# Antibody substitutions against a Streptomyces response regulator

The target is a response regulator transcription factor from Streptomyces, possibly a single domain of it.

Target sequence: VDEDAARVRLLTARERDVLVLVAEGMSNADIGARIHLGAGTVKDHVSAIFTKLRVTSRVQAALLAQRAGLLDARPQPKAGR

Starting antibody Fv, numbered sequentially along each chain: VH: EVQLQQSGPVLVKPGASVKISCKASGYTFTGYNMHWVRQSNGKSLEWIGRIDPEDGSASYKHNFKDKASLTVDKSSSTAYMELHSLTSEDSAVYYCARNFPGYWGQGTTLTVSS VL: QAVVTQESALTTSPGETVTLTCRSSTGAVTDSHYVNWVQEKPDHLFTGLIAGTNFRLPGVPARFSGSLIGDKAALTITGAQTEDEAIYFCALSISGVRVFGGGTKLTVL

All structures here are computer models, and every effect on binding is predicted from them rather than measured.

## Light Y34H

Light Y34H, in CDR-L1, leaves predicted affinity about the same. The tyrosine packs against target H45 and A48, while the smaller histidine only grazes target E15 and A48. That packing seems dispensable in this setting. The starting design remains the current lead.

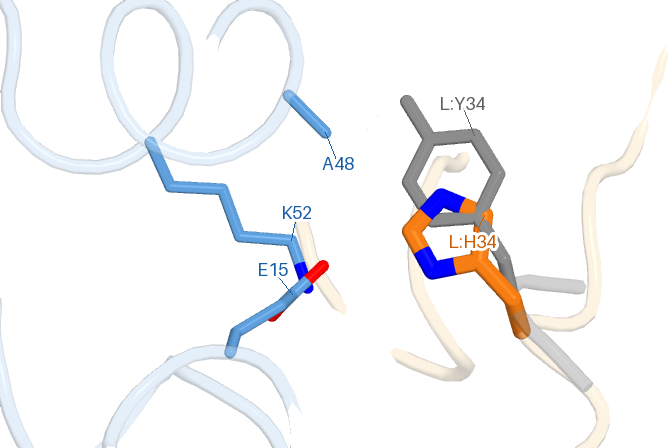
Light Y34H near target E15, A48 and K52, with the old binder laid onto the new pose, the old side chain gray, the new one orange and target residues blue. Throughout, dashed lines are the polar contacts of just the one model drawn; the text goes by what most predictions agree on, which may be fewer bonds.

## Light F55Y

With light F55Y, in CDR-L2, the variant ranks lower and is dropped. The phenylalanine rests against target T51 and K52. The added hydroxyl may be hard to accommodate there, but the variant cannot be placed reliably on the target, so the cause is uncertain.

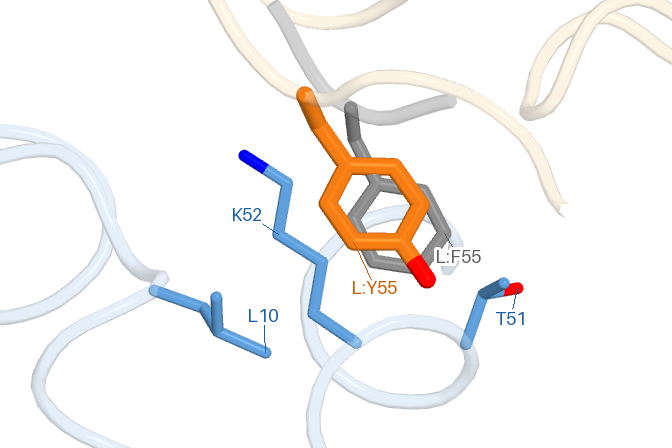
Light F55Y with target L10, T51 and K52.

## Heavy G31E

Heavy G31E, in CDR-H1, increases predicted affinity. Glycine only brushes target K43 and S47, and glutamate extends that slight contact to F50, T56 and S57. The longer side chain may cover a little more surface, though such faint contacts explain little. This variant becomes the current lead.

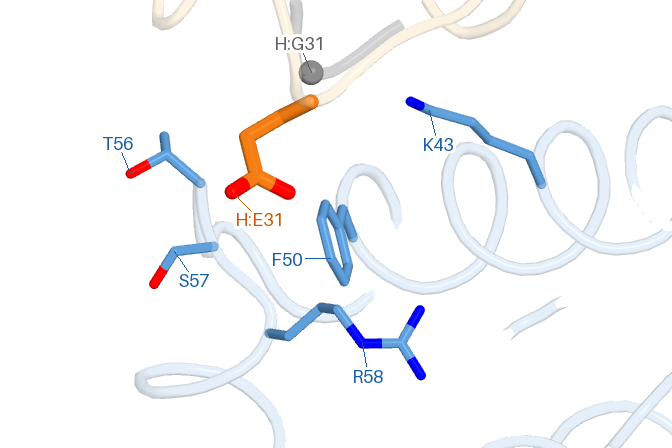
Heavy G31E with target K43, F50, T56, S57 and R58.

## Heavy R50Q

Predicted affinity decreases with heavy R50Q, in CDR-H2. Arginine packs on target G40, hydrogen-bonds to T41 and forms a salt bridge with D44. The shorter, neutral glutamine scarcely reaches them, and light-chain packing on target E15 and L10 also goes. A new salt bridge from heavy E54 to target K43 apparently cannot compensate, so R50 stays.

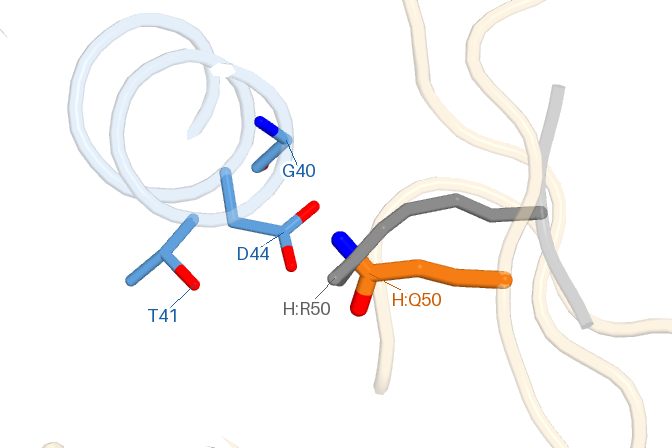
Heavy R50Q with target G40, T41 and D44.

## Heavy F100E + light S32T + light Y34H

Together, heavy F100E + light S32T + light Y34H rank higher and become the current lead. In CDR-L1, T32 packs on target R14, which serine only skimmed. H34 trades the tyrosine's broader packing on target E15, H45 and A48 for a hydrogen bond and packing with H45.

In CDR-H3, F100 has no lasting target contact, whereas E100 lies against target D44, an arrangement of like charges that would normally repel. The light-chain contacts may outweigh this, but no single substitution can be credited.

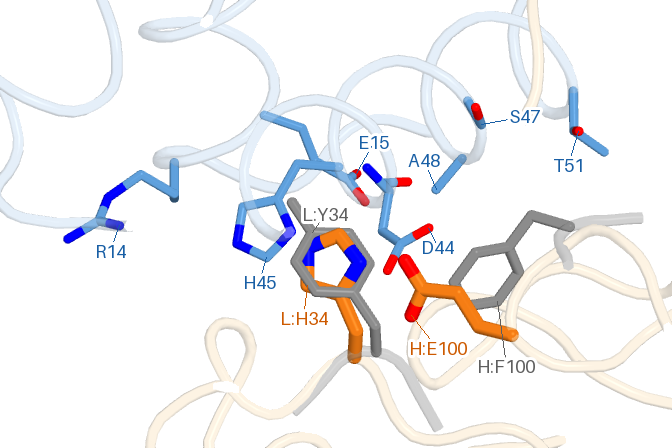
Light Y34H and heavy F100E with target R14, E15, D44, H45, S47, A48 and T51.

## Heavy P101D + light V35A

Heavy P101D + light V35A, in CDR-H3 and CDR-L1, increases predicted affinity, and both are carried forward. Neither position keeps steady contact with the target before or after. Nearby, light T32 gains a hydrogen bond to target R14 and packing on L37, and light H34 gains a hydrogen bond to target E15. The pair probably acts indirectly, by changing how the loops sit.

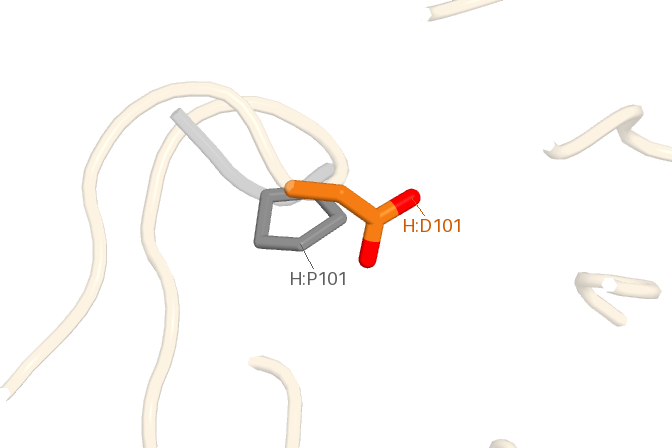
Heavy P101D, with no target residue close enough to be drawn.

## Heavy Y32R + P53N + E100N

The heavy Y32R + P53N + E100N variant ranks far lower and is discarded. Locally it looks reasonable. In CDR-H1, R32 keeps the tyrosine's packing on target S47 and adds hydrogen bonds to the S47 backbone and T51. N53, in CDR-H2, grazes target K43 as proline does, and N100 still packs on target D44 without the like charge.

Elsewhere, heavy R50 loses its hydrogen bond to target T41. Light T32 loses target L37 and its hydrogen bond to R14, though it now packs on R14, and light H34 gains packing on target A48. A shifted fit may be responsible, but the substitutions cannot be judged separately.

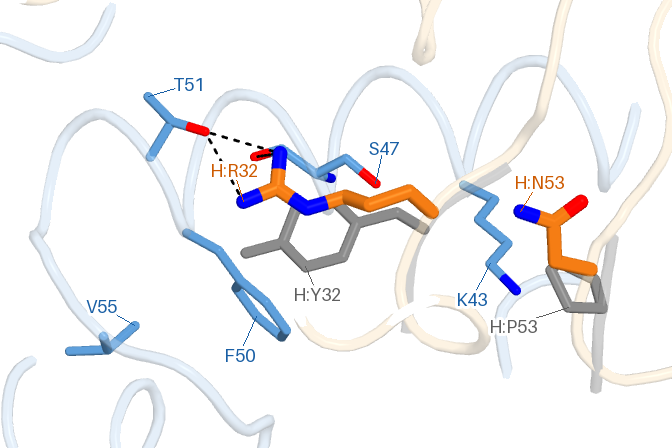
Heavy Y32R and P53N with target K43, S47, F50, T51 and V55.

## Light H34W + L57T

Light H34W + L57T sharply decreases predicted affinity and is not kept. Tryptophan packs on target E15, H45 and A48 but gives up the histidine's hydrogen bond to E15. Light D31 and T32 lose hydrogen bonds to the target's A13 backbone and R14, respectively. Position 57, in CDR-L2, has no stable contact either way. The bulky ring may displace CDR-L1, although L57T could contribute.

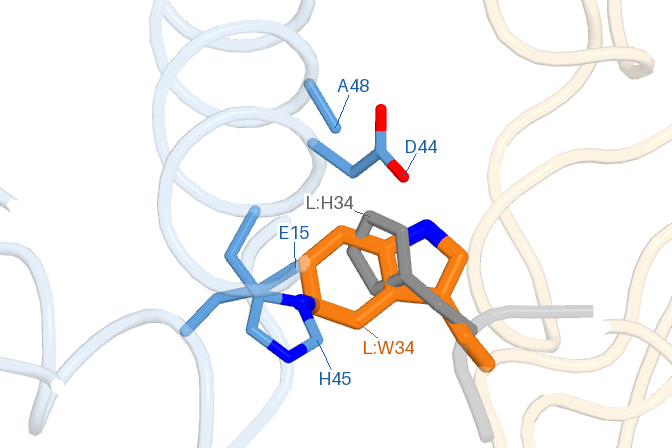
Light H34W with target E15, D44, H45 and A48.

## Heavy N33S + R50G

Heavy N33S + R50G ranks far lower, leaving the current lead in place. N33, in CDR-H1, hydrogen-bonds to the target's G40 backbone and D44 and packs on K43 and D44, while R50 engages target G40, T41 and D44. Serine and glycine are probably too short to maintain this network, though the variant yields no trustworthy pose to confirm it.

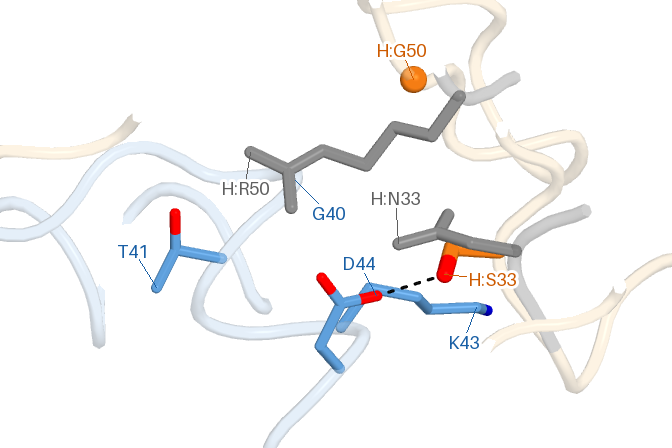
Heavy N33S and R50G with target G40, T41, K43 and D44.

## Heavy N99G

Heavy N99G, in CDR-H3, greatly increases predicted affinity and becomes the current lead. By this stage the asparagine only brushes target S47, A48 and T51, and glycine merely grazes D44. The gains appear at its neighbors, as heavy R98 and D101 both form hydrogen bonds to target T51. Removing the side chain plausibly gives the loop the room or flexibility to bring them into reach.

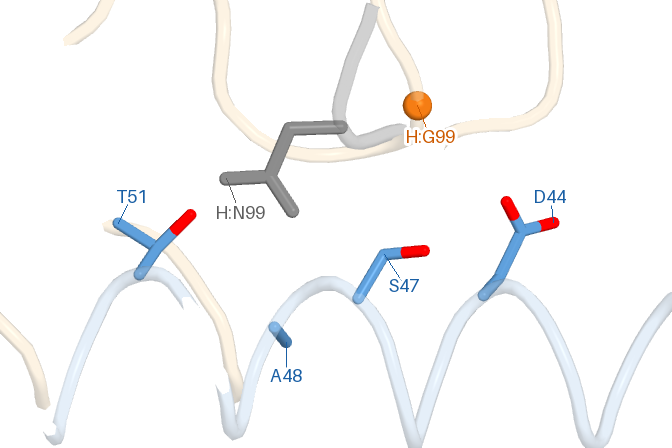
Heavy N99G with target D44, S47, A48 and T51.

## Heavy R50Q + light D31F

Predicted affinity decreases steeply with heavy R50Q + light D31F, and neither is retained. Glutamine again forfeits the arginine's hold on target G40, T41 and D44. In CDR-L1, D31 packs on target T12 and R14 and hydrogen-bonds to the A13 and R14 backbone. Phenylalanine, lacking a polar side chain, keeps only the T12 packing. Light T32 and H34 also lose hydrogen bonds to target R14 and E15. R50Q is already unfavorable alone, so the share due to D31F is unknown.

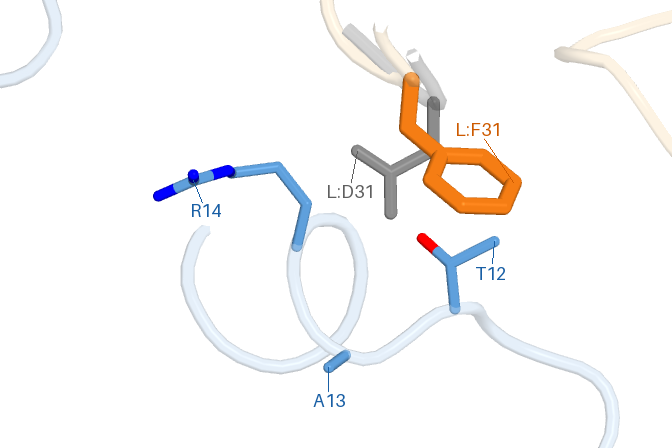
Light D31F with target T12, A13 and R14.

## Heavy D101S

On its own, heavy D101S ranks far lower, so D101 stays. Aspartate hydrogen-bonds to target T51, which the shorter serine hardly reaches. Heavy Y32 also loses its hydrogen bond to T51, and light D31 loses its bonds to the target's A13 and R14 backbone, although light H34 gains one to target H45. D101, which arrived without a steady contact, now appears to help position both chains.

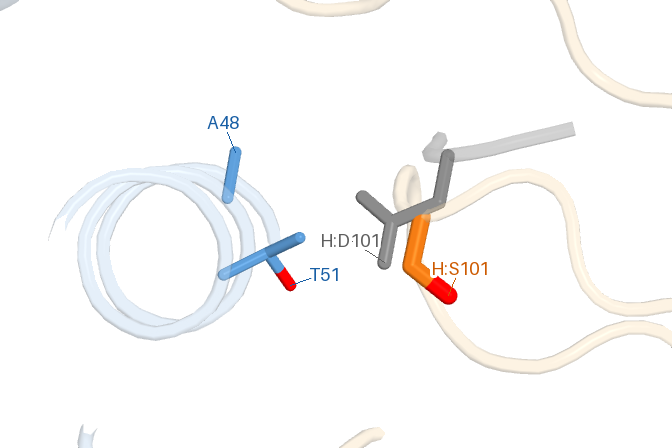
Heavy D101S with target A48 and T51.

## Light H34Y

Restoring the original tyrosine through light H34Y greatly decreases predicted affinity, and histidine is kept. Both residues hydrogen-bond to target E15 and pack on E15 and H45, so local contacts do not explain the drop. Farther away, heavy E31 loses packing on target F50, and heavy R98 and light D31 lose hydrogen bonds to target T51 and the A13 backbone, respectively. The same exchange was neutral in the starting design, suggesting that the remodelled interface has less tolerance for a larger ring.

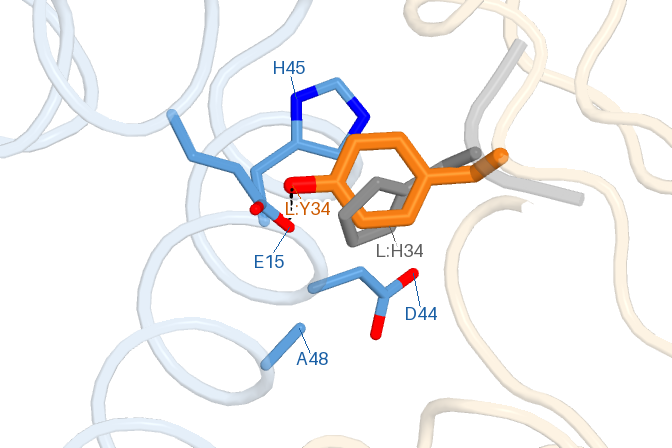
Light H34Y with target E15, D44, H45 and A48.

## Light F55K

Light F55K ranks far lower and is set aside. Phenylalanine now packs on target L10 and K52. Lysine keeps K52 but loses L10 and brings a positive charge near target R54. Light D31 and T32 also lose their hydrogen bonds around target A13 and R14. Taken with F55Y, this suggests that the site prefers a nonpolar side chain.

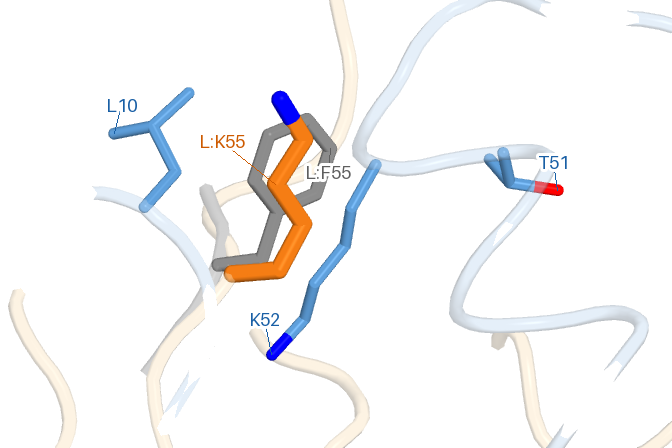
Light F55K with target L10, T51 and K52.

## Heavy N33I + heavy D52N + light G52A

With heavy N33I + heavy D52N + light G52A, predicted affinity decreases sharply, and the current lead stands. Isoleucine cannot make the side-chain hydrogen bonds of N33 at target G40 and D44. Asparagine removes the charge behind the salt bridge from D52, in CDR-H2, to target K43. Alanine adds a methyl group in CDR-L2, where the glycine backbone hydrogen-bonds to target K52. Any of these could matter, and the modelled pose is too uncertain to say which.

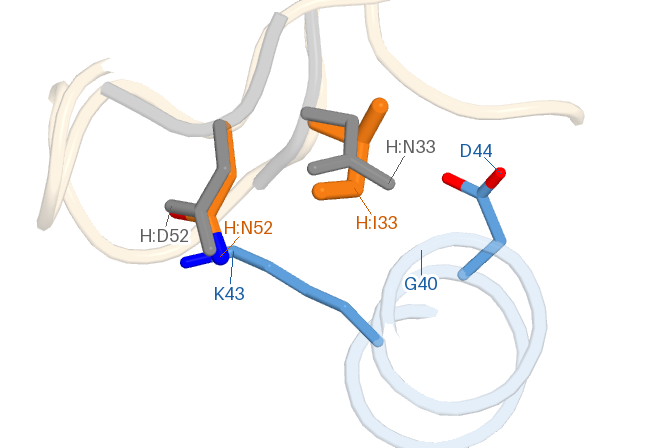
Heavy N33I and D52N near target G40, K43 and D44, with the variant laid onto the earlier design's pose.

## The final design

The best design carries heavy G31E + N99G + F100E + P101D and light S32T + Y34H + V35A. It ranks far higher than the start, and its interface is predicted with confidence.

Final sequence: VH: EVQLQQSGPVLVKPGASVKISCKASGYTFTEYNMHWVRQSNGKSLEWIGRIDPEDGSASYKHNFKDKASLTVDKSSSTAYMELHSLTSEDSAVYYCARGEDGYWGQGTTLTVSS VL: QAVVTQESALTTSPGETVTLTCRSSTGAVTDTHHANWVQEKPDHLFTGLIAGTNFRLPGVPARFSGSLIGDKAALTITGAQTEDEAIYFCALSISGVRVFGGGTKLTVL

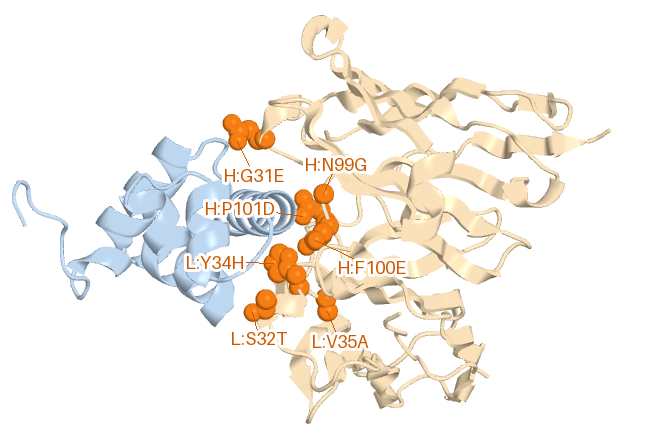
The whole final complex, with the target pale blue, the binder pale orange and side chains that differ from the start as orange spheres.

## What this target wants from a binder

The predictions favor a polar network around the target's helical G40, T41, K43 and D44. Heavy R50 supplies a long, positive side chain for D44, supported by hydrogen bonds from heavy N33 and H35, while acidic heavy D52 pairs with target K43. Of these, only R50 is tested alone.

At target T51, they favor hydrogen-bonding partners at heavy Y32, R98 and especially D101, with glycine at heavy 99. Glutamate at heavy 31 is preferred to glycine and ends up against target F50. The benefit of heavy E100 remains unproven.

On the light chain, the modelled fit favors compact polar residues, D31, T32 and H34, facing target T12 through E15 and H45. It also favors a nonpolar ring at light 55, against target L10 and K52.

The predictions argue against shortening or neutralizing heavy R50 or D101, enlarging light H34 once the surrounding loops are remodelled, and adding a hydroxyl or positive charge at light 55. They also caution against judging a substitution by its own contacts, since several of the largest effects coincide with hydrogen bonds made or lost elsewhere.